# A minibinder against the helical face of an ArsR family regulator

The surface covered here belongs to an ArsR family transcriptional regulator from an Acidimicrobiia bacterium. It is mostly helical, with a stretch of aliphatic and aromatic side chains, arginines along one side and a short loop at the far end. The binder has 66 residues. Nothing described here has been made or measured: structures and outcomes alike are computed.

Target: MVGDKHDLSSVFDALANVHRREVIRYLAIRPRSISELARLRSLSLPAIHKHIRVLEEAAMVKRRKIGRTNILALERAPLRLLQTWVEQFHPYWGSEAESLETYATYLNKTRETEESS

Starting binder: SKRERAIRLFQSMNRRFHERMRRSGLSPEEREVAMIDHITAMLDVMLELMKNGEIDPDFINFPADQ

Predicted complex (target, then binder):
């Protein structure tokens, strides 16, 4: 089995399905039982379990057993890889003052277009 | 190009997100939830564009200095 290694490609694969992205959104708020996640997505228990296994294999969630109930919690480390990737679409991060000036000009033109229409 | 338009779209989504965070007065916990919502929304759009052929699957290898 692939060990605990995860990279950006693994994160993209795990989040390719909309149900898995929504599970991540729900878990960002708080940990939840698997039964609750099934209800939130309107999925059968077998269907939600399949998605959870994909997320577990990508180390994006962990189960914690409380009594007889499995509570699923978010693992944030893989999401930091995705956050870093998303942040590259902001010109100020990899650029000099010129890049910041370019984006400021773009913002001003966008504002002027909206006001003149 | 389609690639350049996609980059500008994602830059615009990030700009809107940062403006929303600056205005909102959210708690640290609420900001983390909003951040996760934002990155999943970026994924939603990117995957839709890939599915529709608007950007190549190698787009995940951004940054664009290659």
């Amino acid at each position: 089995m692939v060990g605990d290694k995860h990279d950006l490609s693994s994160v993209f694969d795990a989040l390719a399905n909309v149900h898995r992205r929504e599970v991540i959104r729900y878990l960002a708020i708080r940990p939840r039982s698997i039964s609750e996640l099934a209800r939130l997505r309107s999925l059968s228990l077998p269907a939600i379990h399949k998605h959870i296994r994909v997320l577990e294999e990508a180390a994006m969630v962990k189960r914690r057993k409380i009594g007889r109930t499995n509570i699923l919690a978010l693992e944030r480390a893989p999401l930091r890889l995705l956050q870093t990737w998303v942040e590259q679409f902001h010109p100020y991060w990899g650029s000099e003052a010129e890049s910041l000036e370019t984006y400021a000009t773009y913002l001003n033109k966008t504002r002027e277009t909206e006001e003149s229409s | 190009s389609k690639r350049e338009r996609a980059i500008r779209l994602f830059q615009s989504m990030n700009r809107r997100f940062h403006e929303r965070m600056r205005r909102s007065g959210l708690s640290p916990e609420e900001r983390e939830v909003a951040m996760i919502d934002h990155i999943t929304a970026m994924l939603d759009v990117m995957l839709e564009l890939m599915k529709n052929g608007e950007i190549d699957p190698d787009f995940i290898n951004f940054p664009a200095d290659q």

The binder lays its second helix across this face, while its first and third helices and its tail gather around the target's Trp85 and Phe89. Each variant is compared with the working design, the best so far, which begins as the starting binder.

## 1. I7P/F59H

I7P/F59H is predicted to destabilize the complex severely. Binder Ile7, in the first helix, and Phe59, in the third, both lie against target Phe89, and Phe59 also meets Trp85. The variant has no reliable pose. Proline may disrupt the helix and histidine may be too polar, but their effects cannot be separated.

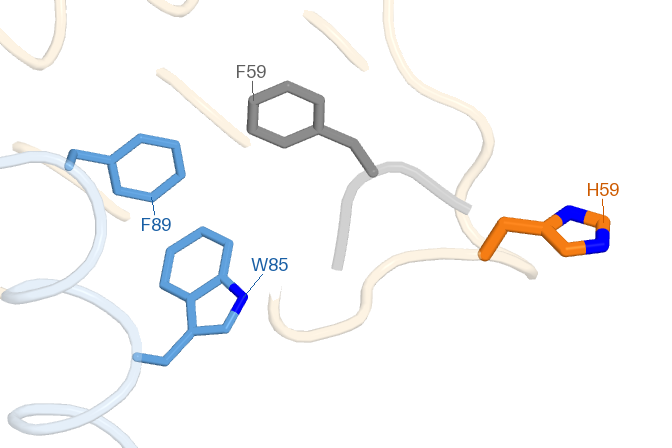
F59H overlaid on the earlier pose beside target Trp85 and Phe89, with the old side chain gray, the new one orange and target residues blue. The close-ups each come from a single predicted structure, whose polar contacts are dashed; only those that persist from model to model count as bonds in the text.

## 2. F10Y/Q11M

With F10Y/Q11M, predicted affinity falls sharply. In the binder's first helix, Phe10 and Gln11 both touch target Phe89, and Gln11 also reaches Pro91. The mutations add a hydroxyl and remove an amide, but the variant cannot be placed with confidence, so its contacts offer no explanation.

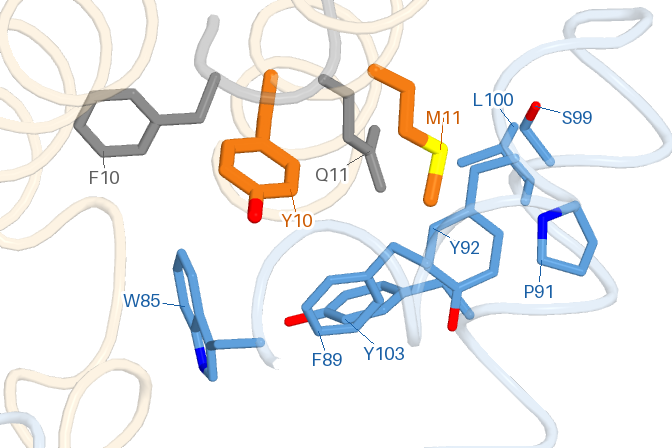
F10Y/Q11M with target residues including Trp85, Phe89 and Pro91.

## 3. M46F

M46F is predicted to be neutral. The new ring in the second helix rests on target Phe12 and Trp85, just as the methionine does. This aromatic patch seems to accept either hydrophobic side chain, and the working design keeps Met46.

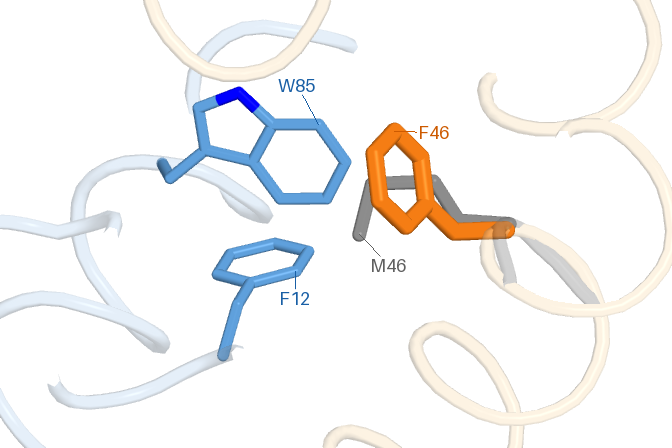
M46F with target Phe12 and Trp85, the old binder overlaid on the new pose.

## 4. N14Y/I39V

The modelled interaction gets weaker with N14Y/I39V. Binder Asn14 hydrogen-bonds to the backbone of target Val86; tyrosine trades that bond for packing along Val86, Glu87 and the Phe89 to Pro91 loop, and the pose shifts. Shortening binder Ile39 to valine keeps target Leu82 but loses Leu79 and Val86. Either loss could matter.

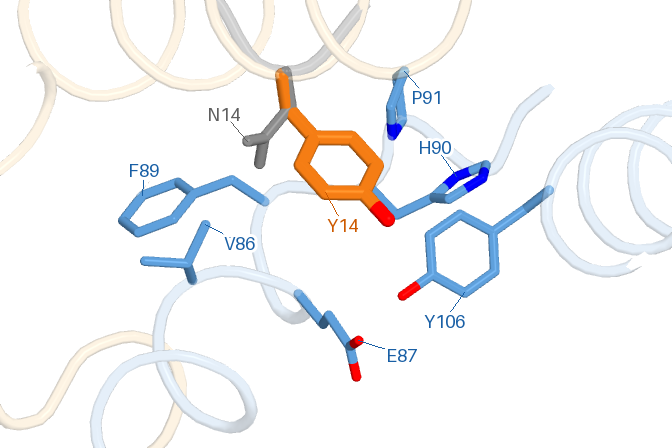
N14Y with target Val86, Glu87, Phe89, His90 and Pro91, the old binder overlaid on the new pose.

## 5. N14W

N14W alone is predicted to be deleterious. The indole covers the same target residues as the tyrosine, and again the backbone hydrogen bond goes and the binder moves. Binder His18 gains a bond to target His90, while binder Gln11 leaves Phe89. A small polar anchor apparently suits this spot better than a broad ring.

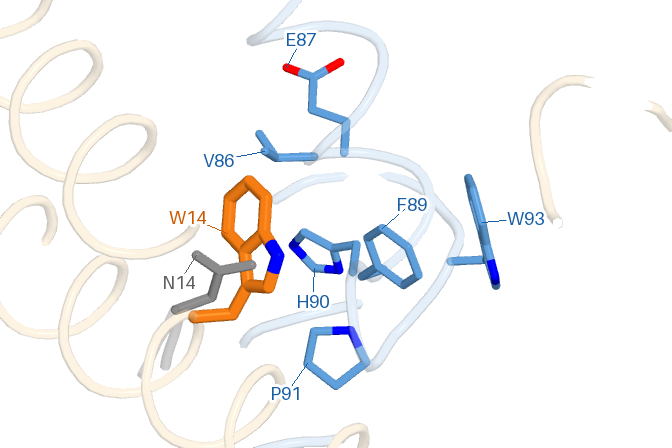
N14W with target Val86, Glu87, Phe89, His90 and Pro91.

## 6. N14H/D44Y

The N14H/D44Y variant is predicted to bind much more weakly. Binder His14 hydrogen-bonds to target Glu87 in place of the Val86 backbone. In the second helix, Asp44 forms salt bridges with target Arg21 and Arg25, whereas Tyr44 finds no lasting partner. Losing that charge pairing plausibly adds to the cost of replacing Asn14.

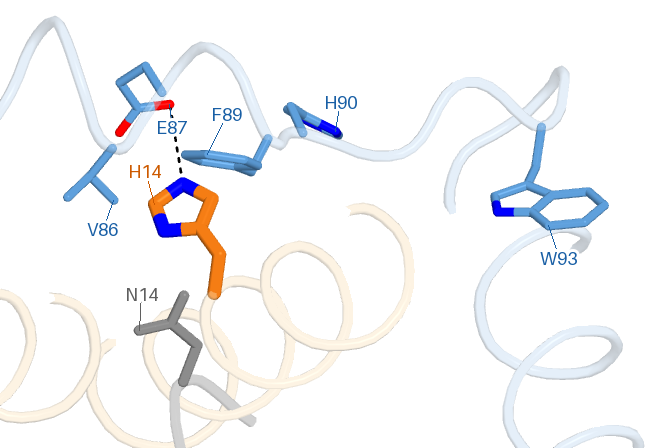
N14H with target Val86, Glu87, Phe89 and His90.

## 7. M46I/F62L

Predicted affinity falls with M46I/F62L. Binder Ile46 still meets target Phe12 and Trp85. In the tail, however, Phe62 lies against target Gln88 and Phe89 and makes a backbone hydrogen bond to Gln88, and leucine holds none of this. The tail is the likelier cause, although binder Ile39 also loses target Val86.

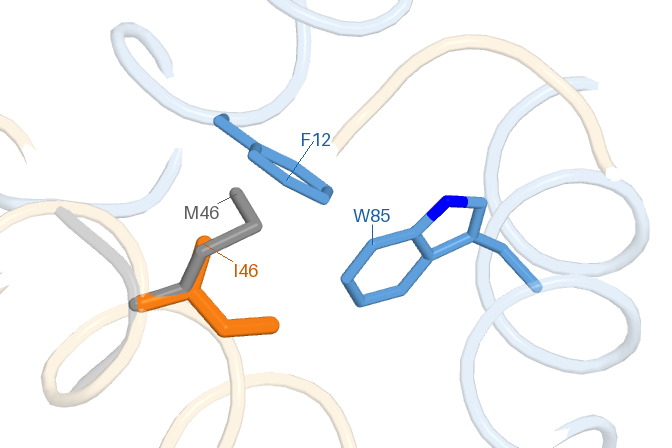
M46I with target Phe12 and Trp85, the old binder overlaid on the new pose.

## 8. V33A/I60L

V33A/I60L is predicted to destabilize the complex. Binder Val33 spans target Ala28 and Ile29, while alanine reaches only Ala28. Binder Leu60 stays on target Phe12 but lacks the backbone hydrogen bond that Ile60 makes to Trp85. Both mutations thin the interface, so neither can be singled out.

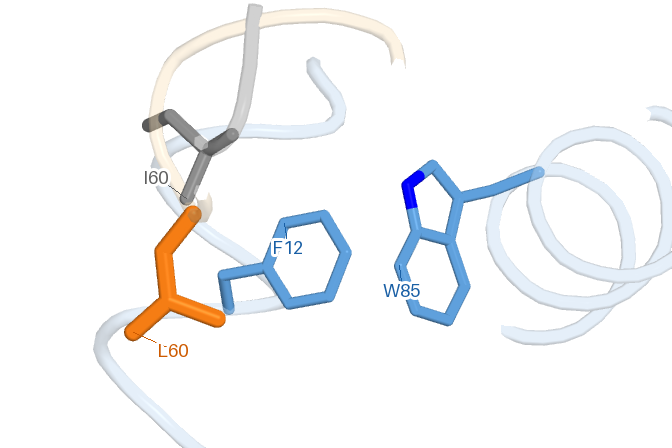
I60L with target Phe12 and Trp85.

## 9. F10W/I60R

F10W/I60R is predicted to be strongly deleterious, and no dependable pose emerges. Tryptophan may crowd the place where binder Phe10 meets target Phe89, and arginine brings a charge to where binder Ile60 meets target Phe12. Both explanations remain conjecture.

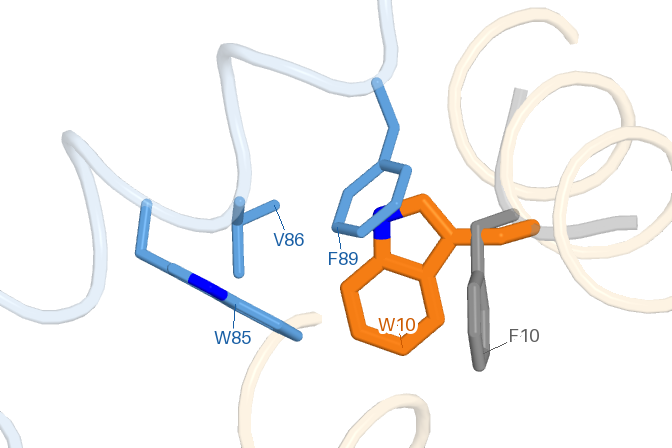
F10W overlaid on the earlier pose, with target Trp85, Val86 and Phe89.

## 10. V33M/F59L

With V33M/F59L, the modelled interaction gets far weaker. Binder Met33 preserves the contacts with target Ala28 and Ile29. Binder Leu59 keeps target Phe89 but exchanges packing against Trp85 for a backbone hydrogen bond, and binder Ile39 moves off Val86. The missing ring is a reasonable suspect, though these changes hardly explain so large a drop.

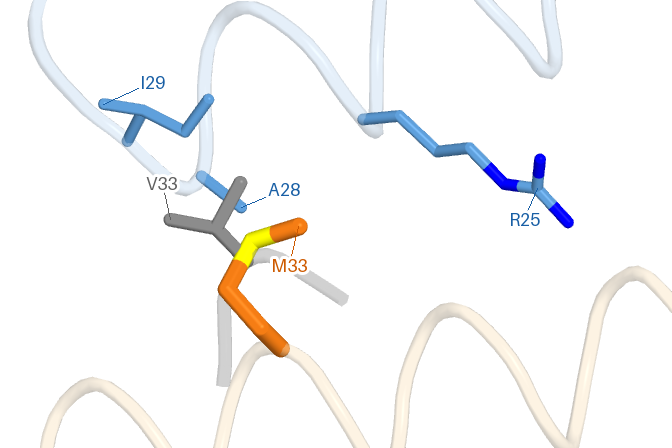
V33M with target Arg25, Ala28 and Ile29.

## 11. I7A/F62A

I7A/F62A lowers predicted affinity steeply. Binder Ala7 only grazes target Phe89, Ala62 lets go of Gln88 and Phe89, and binder Phe59 loses target Trp85. Trimming both side chains probably leaves too little hydrophobic surface around Phe89.

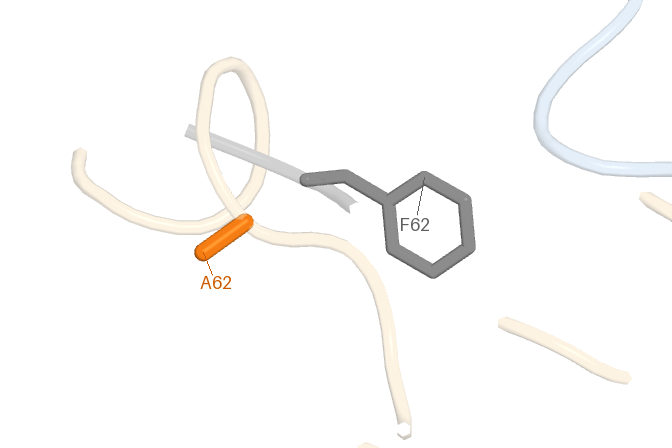
F62A with the old binder overlaid on the new pose and no target residue near enough to draw.

## 12. L43K

L43K is predicted to weaken binding greatly. Leu43, in the binder's second helix, nestles among target Phe12, Leu15, Arg21 and Leu82. Lysine retains only the packing on Phe12 and brings its positive charge close to Arg21. The binder shifts, breaking its Asp44 salt bridge to Arg21 and its Leu47 contact with Ala16. Lost hydrophobic packing and charge repulsion probably act together.

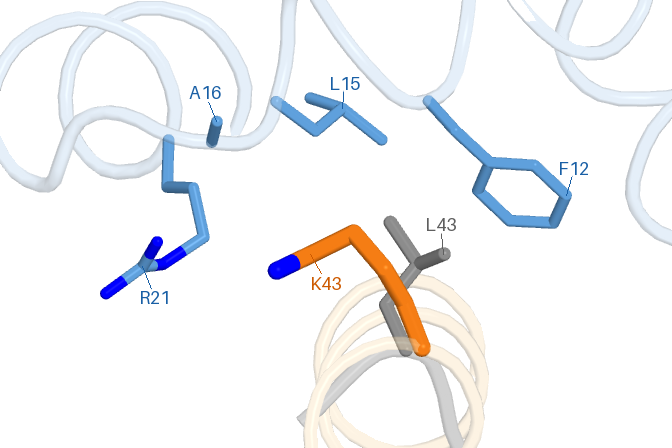
L43K with target Phe12, Leu15, Ala16 and Arg21, the old binder overlaid on the new pose.

## 13. D37N/A41S

D37N/A41S is predicted to stabilize the complex. Both positions face target Arg25 from the second helix. Binder Asn37 gives up the aspartate's salt bridge and packing but keeps the backbone hydrogen bond. Ser41 hydrogen-bonds to Arg25, which alanine scarcely reaches, and binder Thr40 settles against it as the pose adjusts.

With binder Asp44 already supplying a counter-charge, neutral polar partners may suit this arginine well, though neither mutation is tried alone. Both enter the working design.

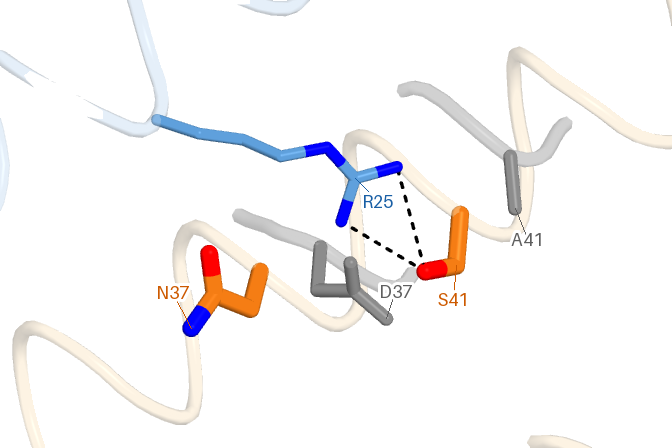
D37N/A41S with target Arg25.

## 14. F59A

With F59A, the binder is predicted to bind more weakly. Alanine cannot reach target Trp85 or Phe89, and the pose shifts. Binder Met42 picks up Trp85, apparently without making up the loss. This single mutation supports the earlier suspicion that the Phe59 ring contributes.

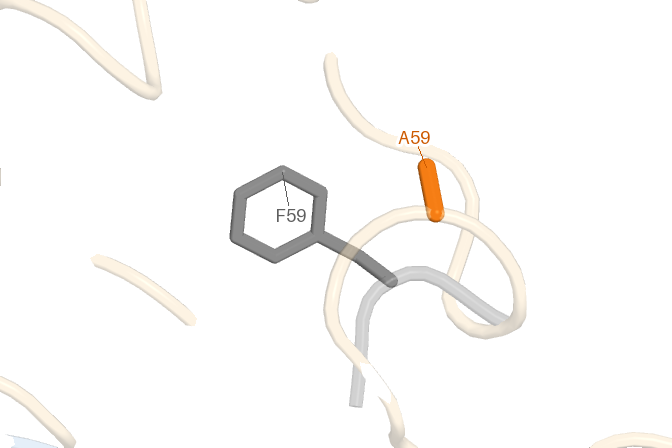
F59A with the old binder overlaid on the new pose and no target residue within drawing distance.

## 15. F62Y

F62Y leaves predicted affinity essentially unchanged. In the current working design, binder Phe62 rests on target Phe89. Tyrosine does too and adds backbone hydrogen bonds to Trp85 and Gln88, but the pose shifts and binder Asn37 loses its bond to target Arg25. These changes may cancel, and Phe62 stays.

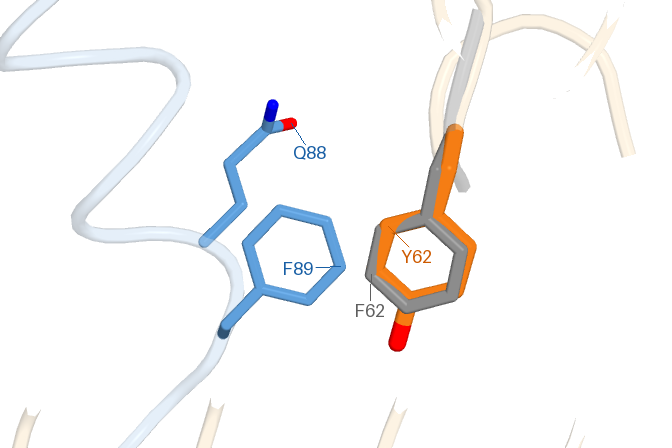
F62Y with target Gln88 and Phe89, the old binder overlaid on the new pose.

## 16. F62Y/A64R

The pair F62Y/A64R is predicted to be neutral. Binder Tyr62 lies against target Gln88 and Phe89, while position 64, further along the tail, makes no persistent contact as alanine or arginine. The added charge seems to have nothing to engage, and neither mutation is kept.

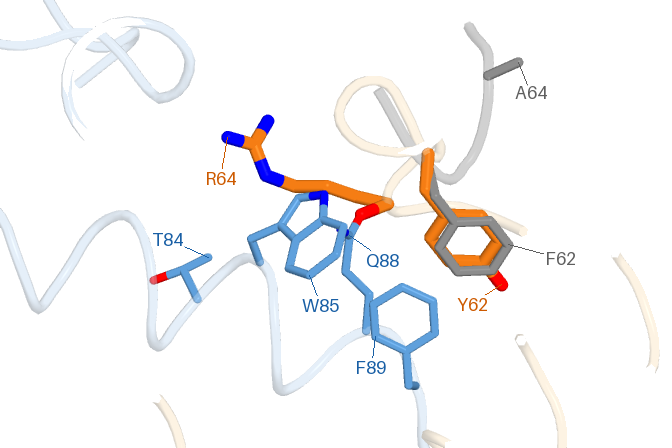
F62Y/A64R with target Thr84, Trp85, Gln88 and Phe89, the old binder overlaid on the new pose.

## 17. F62W

With F62W, the modelled interaction is about as strong as before. The tryptophan keeps target Phe89, adds packing on Gln88 and makes a backbone hydrogen bond to Trp85. Every aromatic tried here holds Phe89, unlike leucine or alanine, so having a ring seems to matter more than its size. Phe62 is retained.

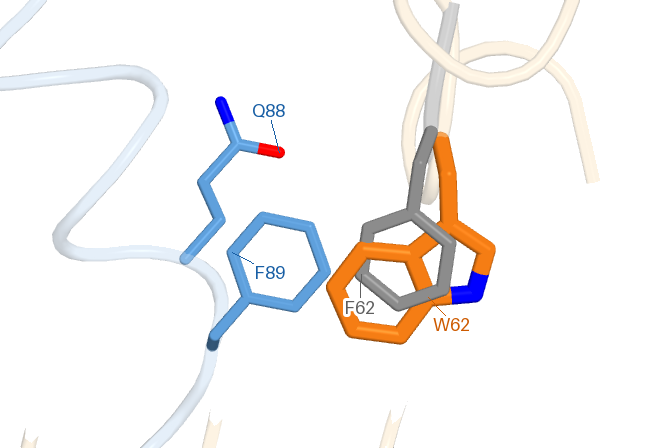
F62W with target Gln88 and Phe89, the old binder overlaid on the new pose.

## 18. M42F

Predicted affinity rises with M42F. In the working design, binder Met42 touches only target Val86, whereas phenylalanine reaches Trp85 and Phe89 as well. The pose adjusts, and binder Thr40 exchanges packing on target Arg21 for a hydrogen bond to Arg25. The ring probably fills out the aromatic cluster formed with binder Phe59 and Phe62, and it is carried forward.

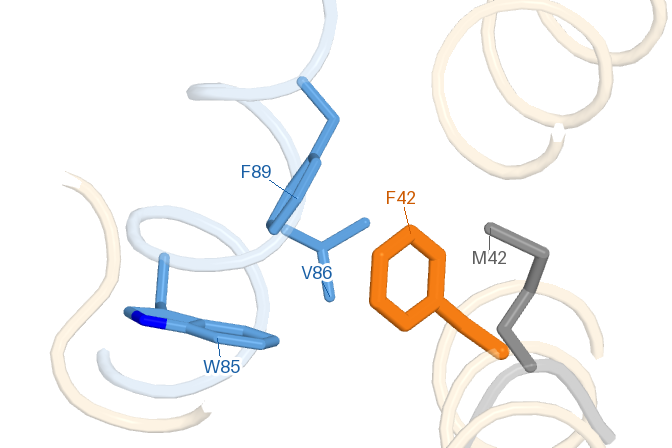
M42F with target Trp85, Val86 and Phe89.

## What this target wants from a binder

The best design carries D37N/A41S/M42F. It is predicted to bind far more tightly than the starting binder, and its interface is modelled with confidence.

Final binder: SKRERAIRLFQSMNRRFHERMRRSGLSPEEREVAMINHITSFLDVMLELMKNGEIDPDFINFPADQ

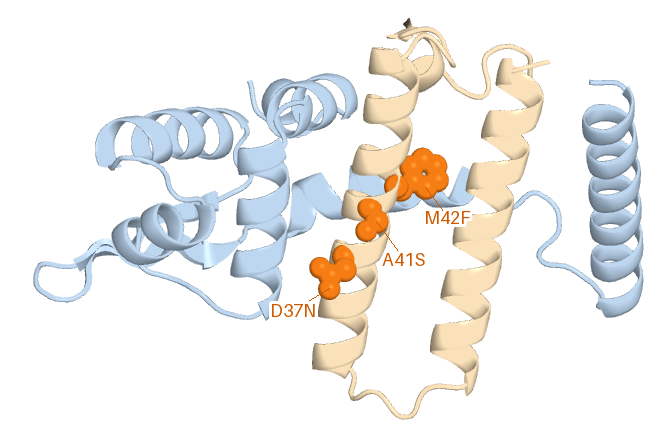
The final complex, with the target pale blue, the binder pale orange and the side chains that differ from the start as orange spheres.

The predictions favor a hydrophobic enclosure for target Trp85 and Phe89: phenylalanine at binder positions 42 and 59 and an aromatic at 62, supported by Ile7 and Phe10. Along the binder's second helix, Val33, Ile36, Ile39 and Leu43 cover the target's aliphatic surface, while Ile60 and either methionine or phenylalanine at 46 cover target Phe12.

At the polar edges, the predictions favor binder Asn14 against the target backbone at Val86, Asp44 between target Arg21 and Arg25, and the neutral set of binder Asn37, Thr40 and Ser41 around Arg25. They disfavor a positive charge at binder position 43, bulky rings at 14 and stripping away the side chains around target Phe89. Evidence for binder positions 7, 10, 33, 39, 44 and 60 comes only from paired mutations, and Ile36 and Thr40 are never varied, so those preferences are less certain.